# An antibody interface with the Mos1 transposase HTH domain

The starting design is an antibody Fv set against a largely helical target, a Mos1 transposase HTH domain-containing protein from Coemansia. Nothing here has been measured: all structures and binding effects are computed.

Target sequence: MASTPEYEHAMKSHIRVLILACFGMQKTPTEAVEYINGLGIGVSTTYATVRQWYVRFEQGEFDLTDHHKTAEAS

Starting design: VH: QVQLVQSGAEVKKPGASVKVSCKASGYTFTKYITNWVRQATGQGLEWMGGMVAVFDSAGYAQKFQGRVTMTTNTAISTAYMELSSLRSEDTAVYYCVRGFDLFDSDTDEDYIDPWGQGTLVTVSS VL: QSVLTQPPSASGTPGQRVTISCSGSSSNIGALIVSWYQQLPGTAPKLLIYSNNKRPSGVPDRFSGSKSGTSASLAIGGLQSEDEADYYCAAGEDGSPIGVVFGGGTRLTVL

This is the structural model for those sequences.
Amino acid sequence: MASTPEYEHAMKSHIRVLILACFGMQKTPTEAVEYINGLGIGVSTTYATVRQWYVRFEQGEFDLTDHHKTAEAS
Amino acid sequence: QVQLVQSGAEVKKPGASVKVSCKASGYTFTKYITNWVRQATGQGLEWMGGMVAVFDSAGYAQKFQGRVTMTTNTAISTAYMELSSLRSEDTAVYYCVRGFDLFDSDTDEDYIDPWGQGTLVTVSS
Amino acid sequence: QSVLTQPPSASGTPGQRVTISCSGSSSNIGALIVSWYQQLPGTAPKLLIYSNNKRPSGVPDRFSGSKSGTSASLAIGGLQSEDEADYYCAAGEDGSPIGVVFGGGTRLTVL
Repeated sequence: MASTPEYEHAMKSHIRVLILACFGMQKTPTEAVEYINGLGIGVSTTYATVRQWYVRFEQGEFDLTDHHKTAEAS
Repeated sequence: QVQLVQSGAEVKKPGASVKVSCKASGYTFTKYITNWVRQATGQGLEWMGGMVAVFDSAGYAQKFQGRVTMTTNTAISTAYMELSSLRSEDTAVYYCVRGFDLFDSDTDEDYIDPWGQGTLVTVSS
Repeated sequence: QSVLTQPPSASGTPGQRVTISCSGSSSNIGALIVSWYQQLPGTAPKLLIYSNNKRPSGVPDRFSGSKSGTSASLAIGGLQSEDEADYYCAAGEDGSPIGVVFGGGTRLTVL
């Protein structure tokens, strides 16, 4: 069964909260990937995704939404 | 097309500083990390640091901490790398390289592409 | 300090298959999502393989990448004289989210 856009958006939001939690626990990106993928709850992430979020979190940017896709006005 | 064009070759004396520019085109400059990598003659590639233009923030390799400054001018999509207190062992080709898109959330791709053409910096007395 | 180890040289004859290894030097680089770069003499490096095993458009399918644990491998099948180049692996640095670590490079000679 193909997932709906609403379900996919919710799952992204849940995974991002898990990544933020791992950042707060001071896990490295590798440890975060292992932790999240090891939860056994049907979620997964990648090193690339975690690394991207960690760069933002290190700058104090904790907004988990997609409205930051572009920082420069076109 | 996506491209990075760097400033021309430089010849410097020991103790001087050099500032290399890197102009980006064909993409939204502030969305991406810009990396600086150098290569001494006959040697391997060495990451120097990366610049996060939207946050006006850079991270530097420990070896270069204190001698390197990375800045940007976002109005003209240009990154700069300045290396001070030059020594002969700083003779190298210096590359700028586009890093990952900081705001393309949840991508599973992590690589550096494209590379600038390189800027030869020669340090000699 | 993270180090990626490559053999300094490799060689083969036209038509052979050659592999180039890239291994981590510590367990904290286990997030070895590897990219490979080809550097022809006198030129800037060029992206050859990304995300461990994916090829950008324009890279022949005789180039392939793989990863197992903290080690990665670049394979070049059907070796050709134009494959003579330096090859570098690269990965993110787990202790610094912006950081990039390169292998020492492998000079491939086609005999």

Numbering runs sequentially along each chain. Binder residues are marked heavy or light.

Heavy CDR-H3 lies along the target helix carrying R51, Q52 and V55, and forms salt bridges with target R16 and R51. CDR-H2 meets target Q59 and E61. The light chain covers target T28, T30 and Y47, and its CDR-L3 backbone hydrogen-bonds to target R51. Each round is compared with the baseline, the best design so far.

## CDR-L3 and its neighbours

Round 1. Light I98 bonds through its backbone to target R51. Does light I98F gain or lose affinity?

Result: It loses predicted affinity, and the binding mode becomes uncertain. The larger ring may disturb the loop that receives R51.

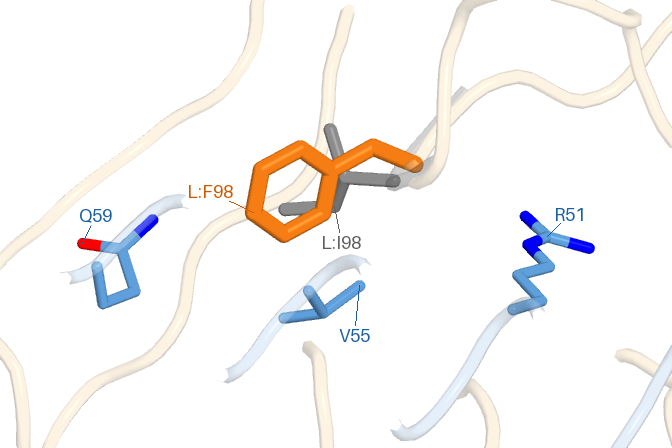
Light I98F near target R51, V55 and Q59, with the old side chain gray, the new one orange and target residues blue. Throughout, dashed lines are the polar contacts of just the one model drawn; a bond that most other predictions lack is treated as absent in the text.

Round 2. Heavy D110 touches target A48 and pairs with R51, while light E93 grazes target Y47. Light P97 bonds to target R51 through its backbone and rests on Y54, V55 and E58. Does heavy D110E with light E93D/P97Y do anything to binding?

Result: Not really; it is predicted to be neutral, and the baseline stays. Heavy E110 keeps the salt bridge, and light Y97 keeps the backbone bond while trading target V55 for P29. Light D94 stops packing on target T28. Gains and losses may cancel.

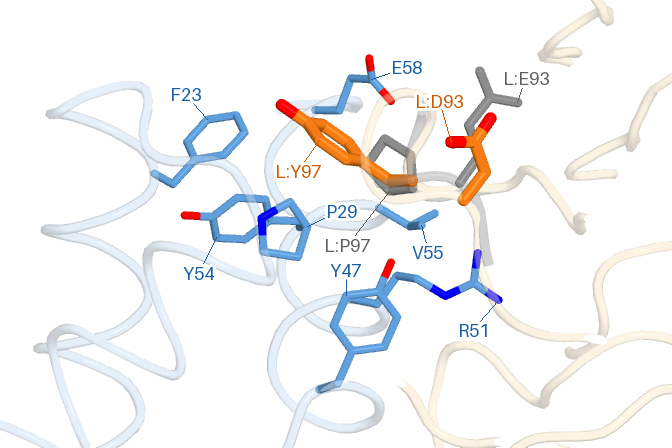
Light E93D/P97Y near target P29, Y47, R51 and Y54.

Round 3. Heavy D106 touches target K12 and pairs with R16, light L32 has no lasting contact, and light E93 skims target Y47. Would you expect heavy D106E with light L32M/E93D to destabilise the complex?

Result: No, the complex is likely stabilised, and this becomes the baseline. Heavy E106 pairs with target K12, R16 and K69, though it also approaches acidic D66. Light M32 settles on target Y47, light D93 still only grazes it, and the heavy D104 backbone bonds to target Q52. Both longer side chains plausibly help, but neither is tested alone.

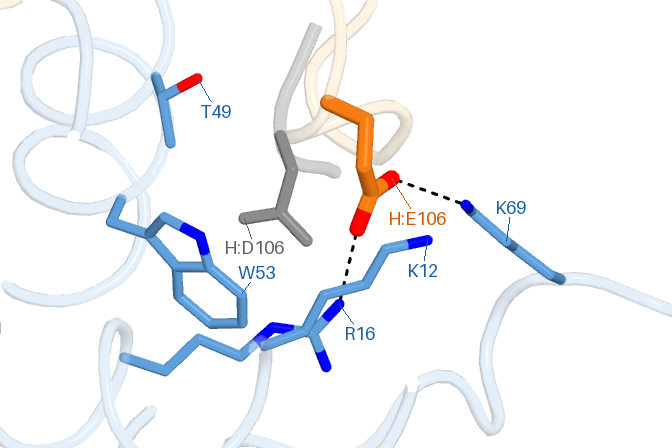
Heavy D106E near target K12, R16 and K69.

Round 4. Light A31 rests on target T30, and light P97 now contacts target R51, Y54 and E58. Does light A31Q/P97E raise or lower affinity?

Result: Predicted affinity falls sharply, with no reliable placement. The glutamate may repel target E58, or the glutamine may crowd T30.

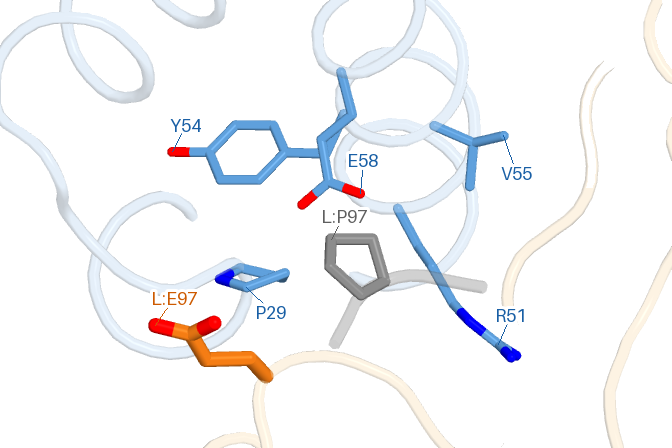
Light P97E near target R51, Y54 and E58, overlaid on the baseline pose.

Round 5. Heavy F55 lies against target Q59 and E61, while light P97 and G99 bond to target R51 through their backbones. Does heavy F55E with light P97D/G99E affect binding?

Result: Yes, modelled binding is much weaker and the arrangement is unresolved. New acids near target E58 and E61 probably meet repulsion, and losing glycine may strain CDR-L3.

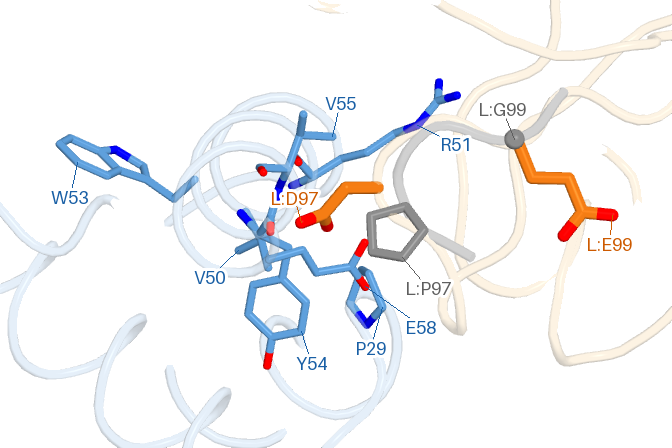
Light P97D/G99E near target R51, Y54 and E58, overlaid on the baseline pose.

Round 6. Heavy V52 brushes target V55. Heavy S105 touches target W53 and bonds to Q52 through its backbone, and light P97 contacts target R51, Y54 and E58. Would heavy V52F/S105G with light P97Y destabilise the complex?

Result: Yes, it is likely destabilised. Heavy F52 packs on target V55, and heavy G105 keeps the Q52 bond but leaves W53. Light Y97 bonds to target E58 but loses its backbone bond to R51. The antibody shifts, perhaps to fit the new rings, so added contacts may come at the expense of existing ones.

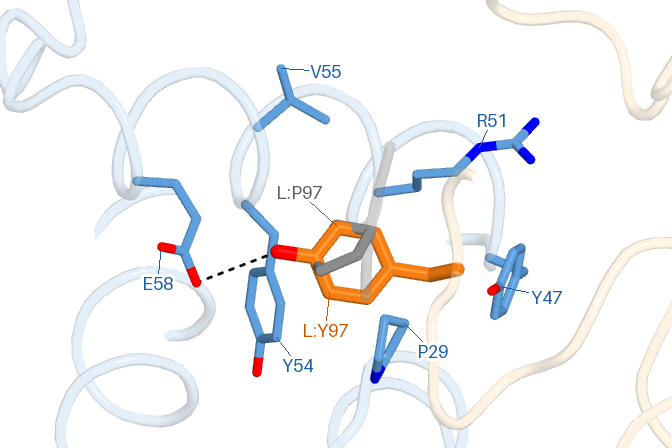
Light P97Y near target P29, R51, Y54 and E58.

## The heavy chain along the central helix

Round 7. Heavy S57 hydrogen-bonds to target Q59, and the light G99 backbone to target R51. Does heavy S57A with light G99D gain or lose affinity?

Result: It loses a great deal of predicted affinity, and its position is uncertain. Alanine lacks serine's hydroxyl, and aspartate may not suit the backbone shape that glycine allows.

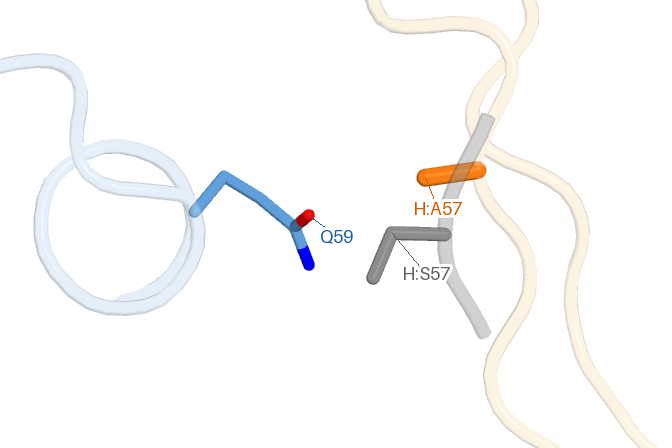
Heavy S57A beside target Q59.

Round 8. Heavy S105 contacts target Q52 and W53. Does heavy S105G alone do anything to binding?

Result: Yes, it greatly weakens predicted binding, leaving no dependable pose. Added flexibility may be costly in this baseline, but the contacts do not explain so large a drop.

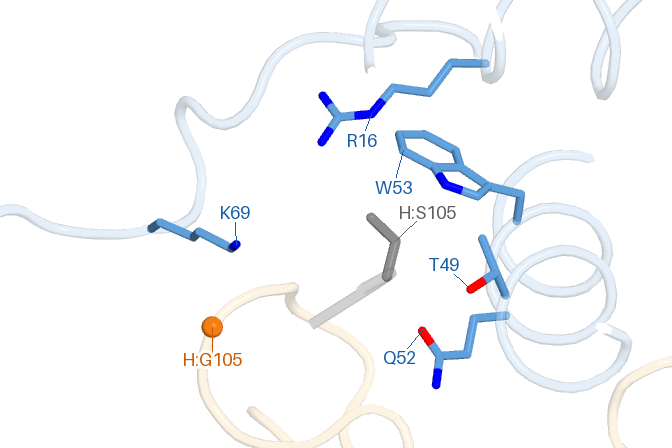
Heavy S105G near target R16, Q52 and W53, overlaid on the baseline pose.

Round 9. Heavy F100 sits against target R51, Q52 and V55, and light D93 lightly touches target Y47. Would you expect heavy F100Y with light D93V to destabilise the complex?

Result: Yes, severe destabilisation is predicted, with no clear binding mode. Tyrosine's hydroxyl may lack room or a partner, although losing the light-chain acid could also matter.

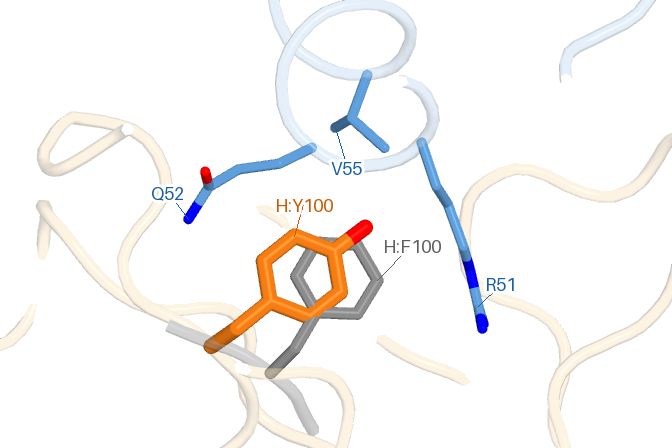
Heavy F100Y against target R51, Q52 and V55.

Round 10. Heavy F100 packs on the central helix, while light P97 and I98 bond to target R51. Does affinity rise or fall with heavy F100H and light P97G/I98L?

Result: Computed affinity falls steeply, and the antibody cannot be placed with confidence. Histidine offers less hydrophobic surface, and replacing proline with glycine may loosen CDR-L3.

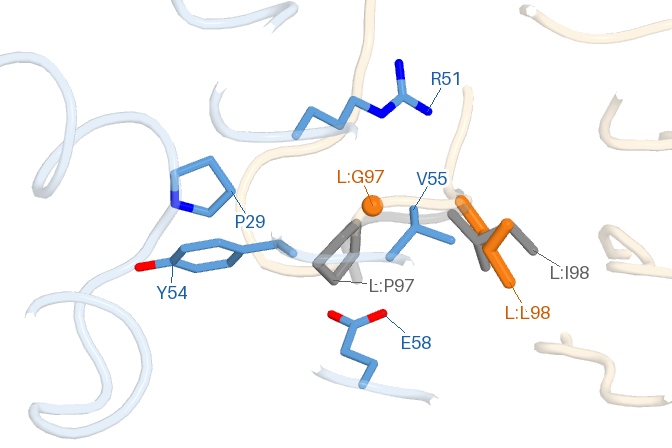
Light P97G/I98L near target R51, Y54 and V55.

Round 11. Heavy I33, in CDR-H1, now packs on target V55. Does heavy I33E change binding?

Result: Yes, predicted binding is far weaker and the pose is in doubt. This lone mutation probably buries a charge against a hydrophobic side chain.

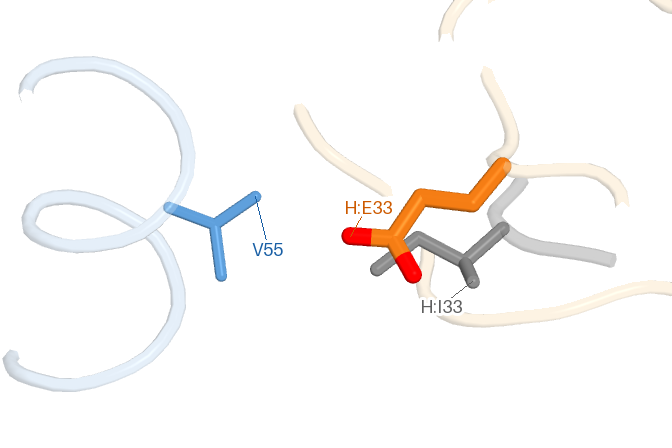
Heavy I33E beside target V55.

Round 12. Heavy I33 and F100 both touch target V55, and heavy D108 touches target T46. Would heavy I33L/F100Y/D108N destabilise the complex?

Result: Yes, it is likely much less stable, with no settled arrangement. F100Y recurs from round 9 and is a suspect, but leucine's different branching or the lost charge could contribute.

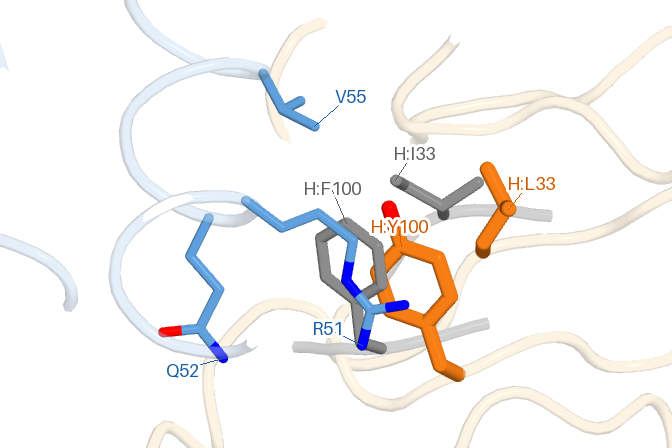
Heavy I33L/F100Y near target R51, Q52 and V55.

## The surfaces around target Y47 and W53

Round 13. Light I33 nestles against target Y47 and A48. Does light I33Y gain or lose affinity?

Result: It suffers a large predicted loss, and no trustworthy pose emerges. The ring is probably too bulky for this space.

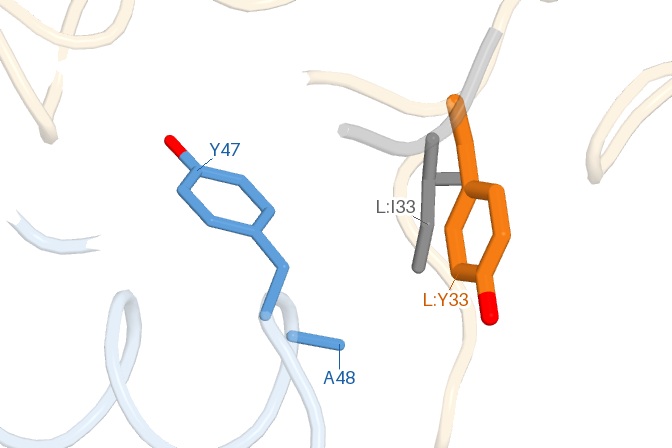
Light I33Y beside target Y47 and A48.

Round 14. Heavy S105 contacts target Q52 and W53, light D94 hydrogen-bonds to target T28 and T30, and light G99 bonds to target R51. Does heavy S105F with light D94E/G99A affect binding?

Result: Yes, modelled binding weakens greatly and the geometry is unclear. Every mutation enlarges a contacting residue, so crowding is plausible, and glutamate may overshoot the threonines.

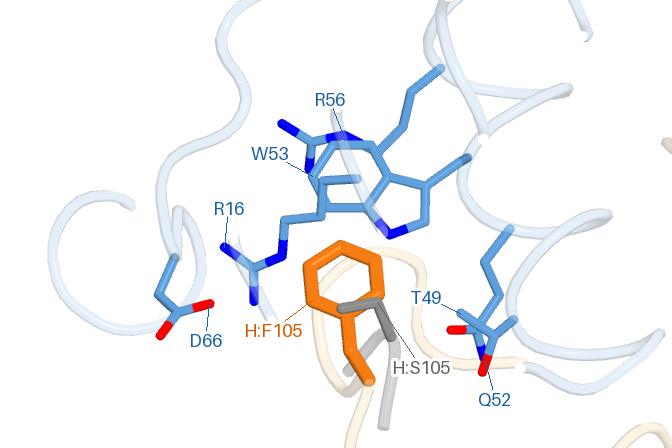
Heavy S105F near target R16, Q52 and W53.

Round 15. Heavy S105 lies against target W53, while light D93 and V100 skim target Y47 and R51, respectively. Would you expect heavy S105H with light D93I/V100E to destabilise the complex?

Result: Yes, it is likely destabilised, and its placement is doubtful. A ring at heavy 105 may again be too large, though the light-chain mutations cannot be excluded.

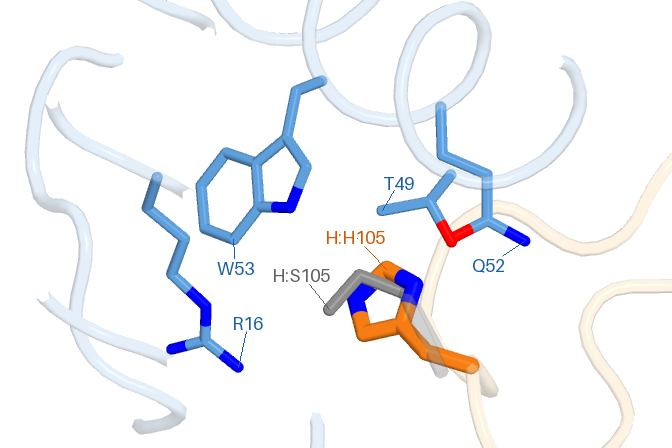
Heavy S105H near target R16, Q52 and W53.

## CDR-H2 and the tip of CDR-H3

Round 16. Heavy F55 packs on target Q59 and E61. Does heavy F55H gain or lose affinity?

Result: It gains predicted affinity and becomes the baseline. Histidine keeps the packing and adds a hydrogen bond to target E61, while light P97 picks up target P29. A ring that can donate a hydrogen bond seems to suit this polar, acidic patch.

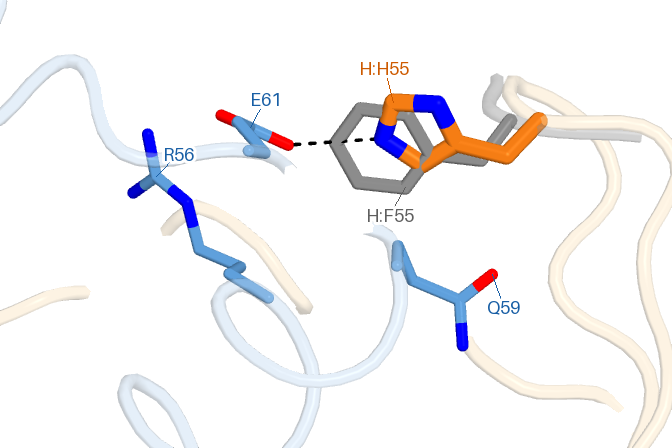
Heavy F55H near target R56, Q59 and E61.

Round 17. Heavy S105 now bonds to target R16 and touches W53, and light N28 grazes target T30. Does heavy S105G with light N28Y do anything to binding?

Result: Yes, it strengthens predicted binding, and both mutations are carried forward. The heavy G105 backbone bonds to target Q52 and W53. Heavy D104 gains a backbone bond to target K69, and light D94 bonds to target Y47, but light Y28 has no persistent contact. Since S105G fares poorly in rounds 6 and 8, its effect seems to depend on context, perhaps heavy H55 or light Y28. The contacts do not settle which.

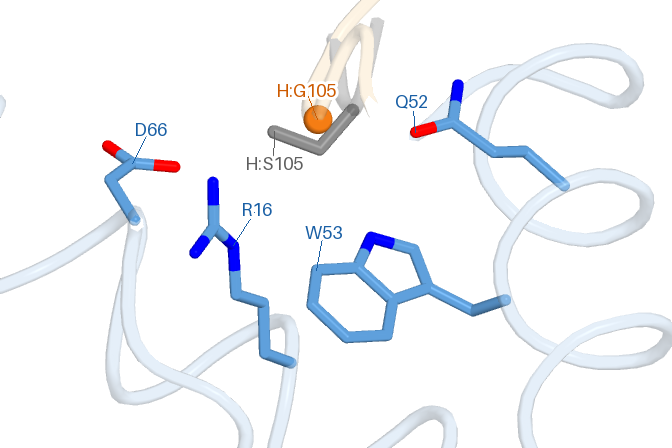
Heavy S105G near target R16, Q52 and W53.

Round 18. Heavy E106 touches target K12 and, of its salt bridges, retains the one to R16. Heavy T107 rests on target A48, with backbone bonds to T46 and T49, and light I33 touches target Y47 and A48. Would heavy E106S/T107G with light I33G destabilise the complex?

Result: Yes, it is likely destabilised, so the baseline stays. The R16 salt bridge, the T46 bond and these residues' packing on Y47 and A48 disappear. Heavy D104 also loses its bonds to target Q52 and K69, and light D94 its bond to target Y47. The shorter side chains probably leave the loops less supported.

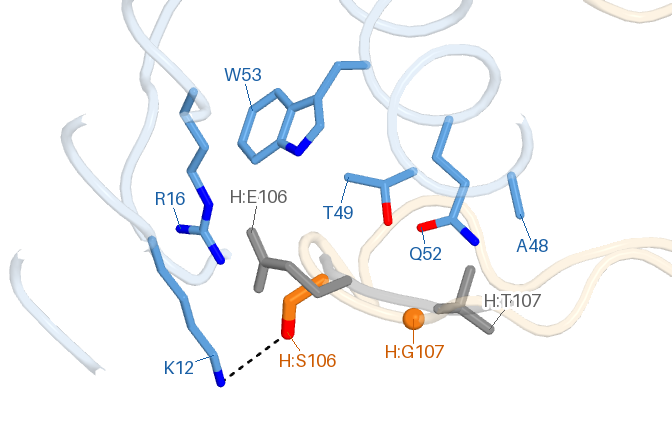
Heavy E106S/T107G near target K12, R16, A48 and T49.

## What this target wants from a binder

The best design comes from round 17 and carries heavy F55H/S105G/D106E with light N28Y/L32M/E93D. It has a confidently modelled interface and is predicted to bind far better than the start.

Final design: VH: QVQLVQSGAEVKKPGASVKVSCKASGYTFTKYITNWVRQATGQGLEWMGGMVAVHDSAGYAQKFQGRVTMTTNTAISTAYMELSSLRSEDTAVYYCVRGFDLFDGETDEDYIDPWGQGTLVTVSS VL: QSVLTQPPSASGTPGQRVTISCSGSSSYIGAMIVSWYQQLPGTAPKLLIYSNNKRPSGVPDRFSGSKSGTSASLAIGGLQSEDEADYYCAAGDDGSPIGVVFGGGTRLTVL

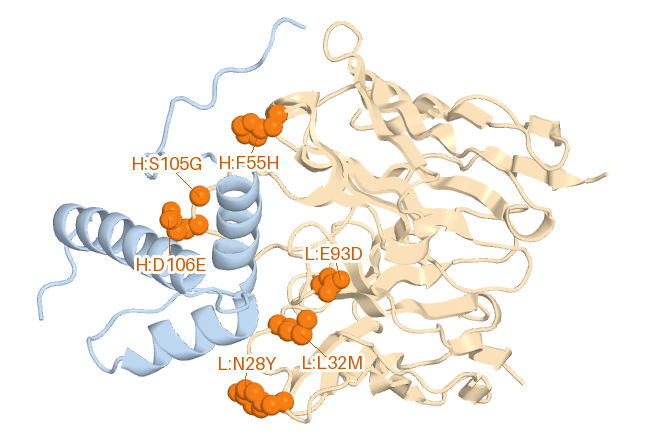
The final complex, with the target pale blue, the binder pale orange and side chains that differ from the start as orange spheres.

The predictions favor hydrophobic packing around target V55, supplied by heavy I33, F100 and L102, with heavy F103 on neighbouring R56. They favor acids at heavy 106 and 110, facing target R16 and R51. Near target Q59 and E61, they favor hydrogen-bonding side chains, namely heavy H55 and S57. Heavy 105 is best kept small, with glycine favored only in the final context.

On the light chain, the favored design sets M32 and medium-sized I33 against target Y47, D94 against target T28 and T30, and the P97, I98 and G99 backbone around target R51.

Single mutations argue against a charge at heavy 33 and against aromatic rings at light 33 or 98. Combined mutations suggest, less firmly, avoiding acids near target E58 and E61, polar rings at heavy 100, bulk at heavy 105 and any replacement of light G99.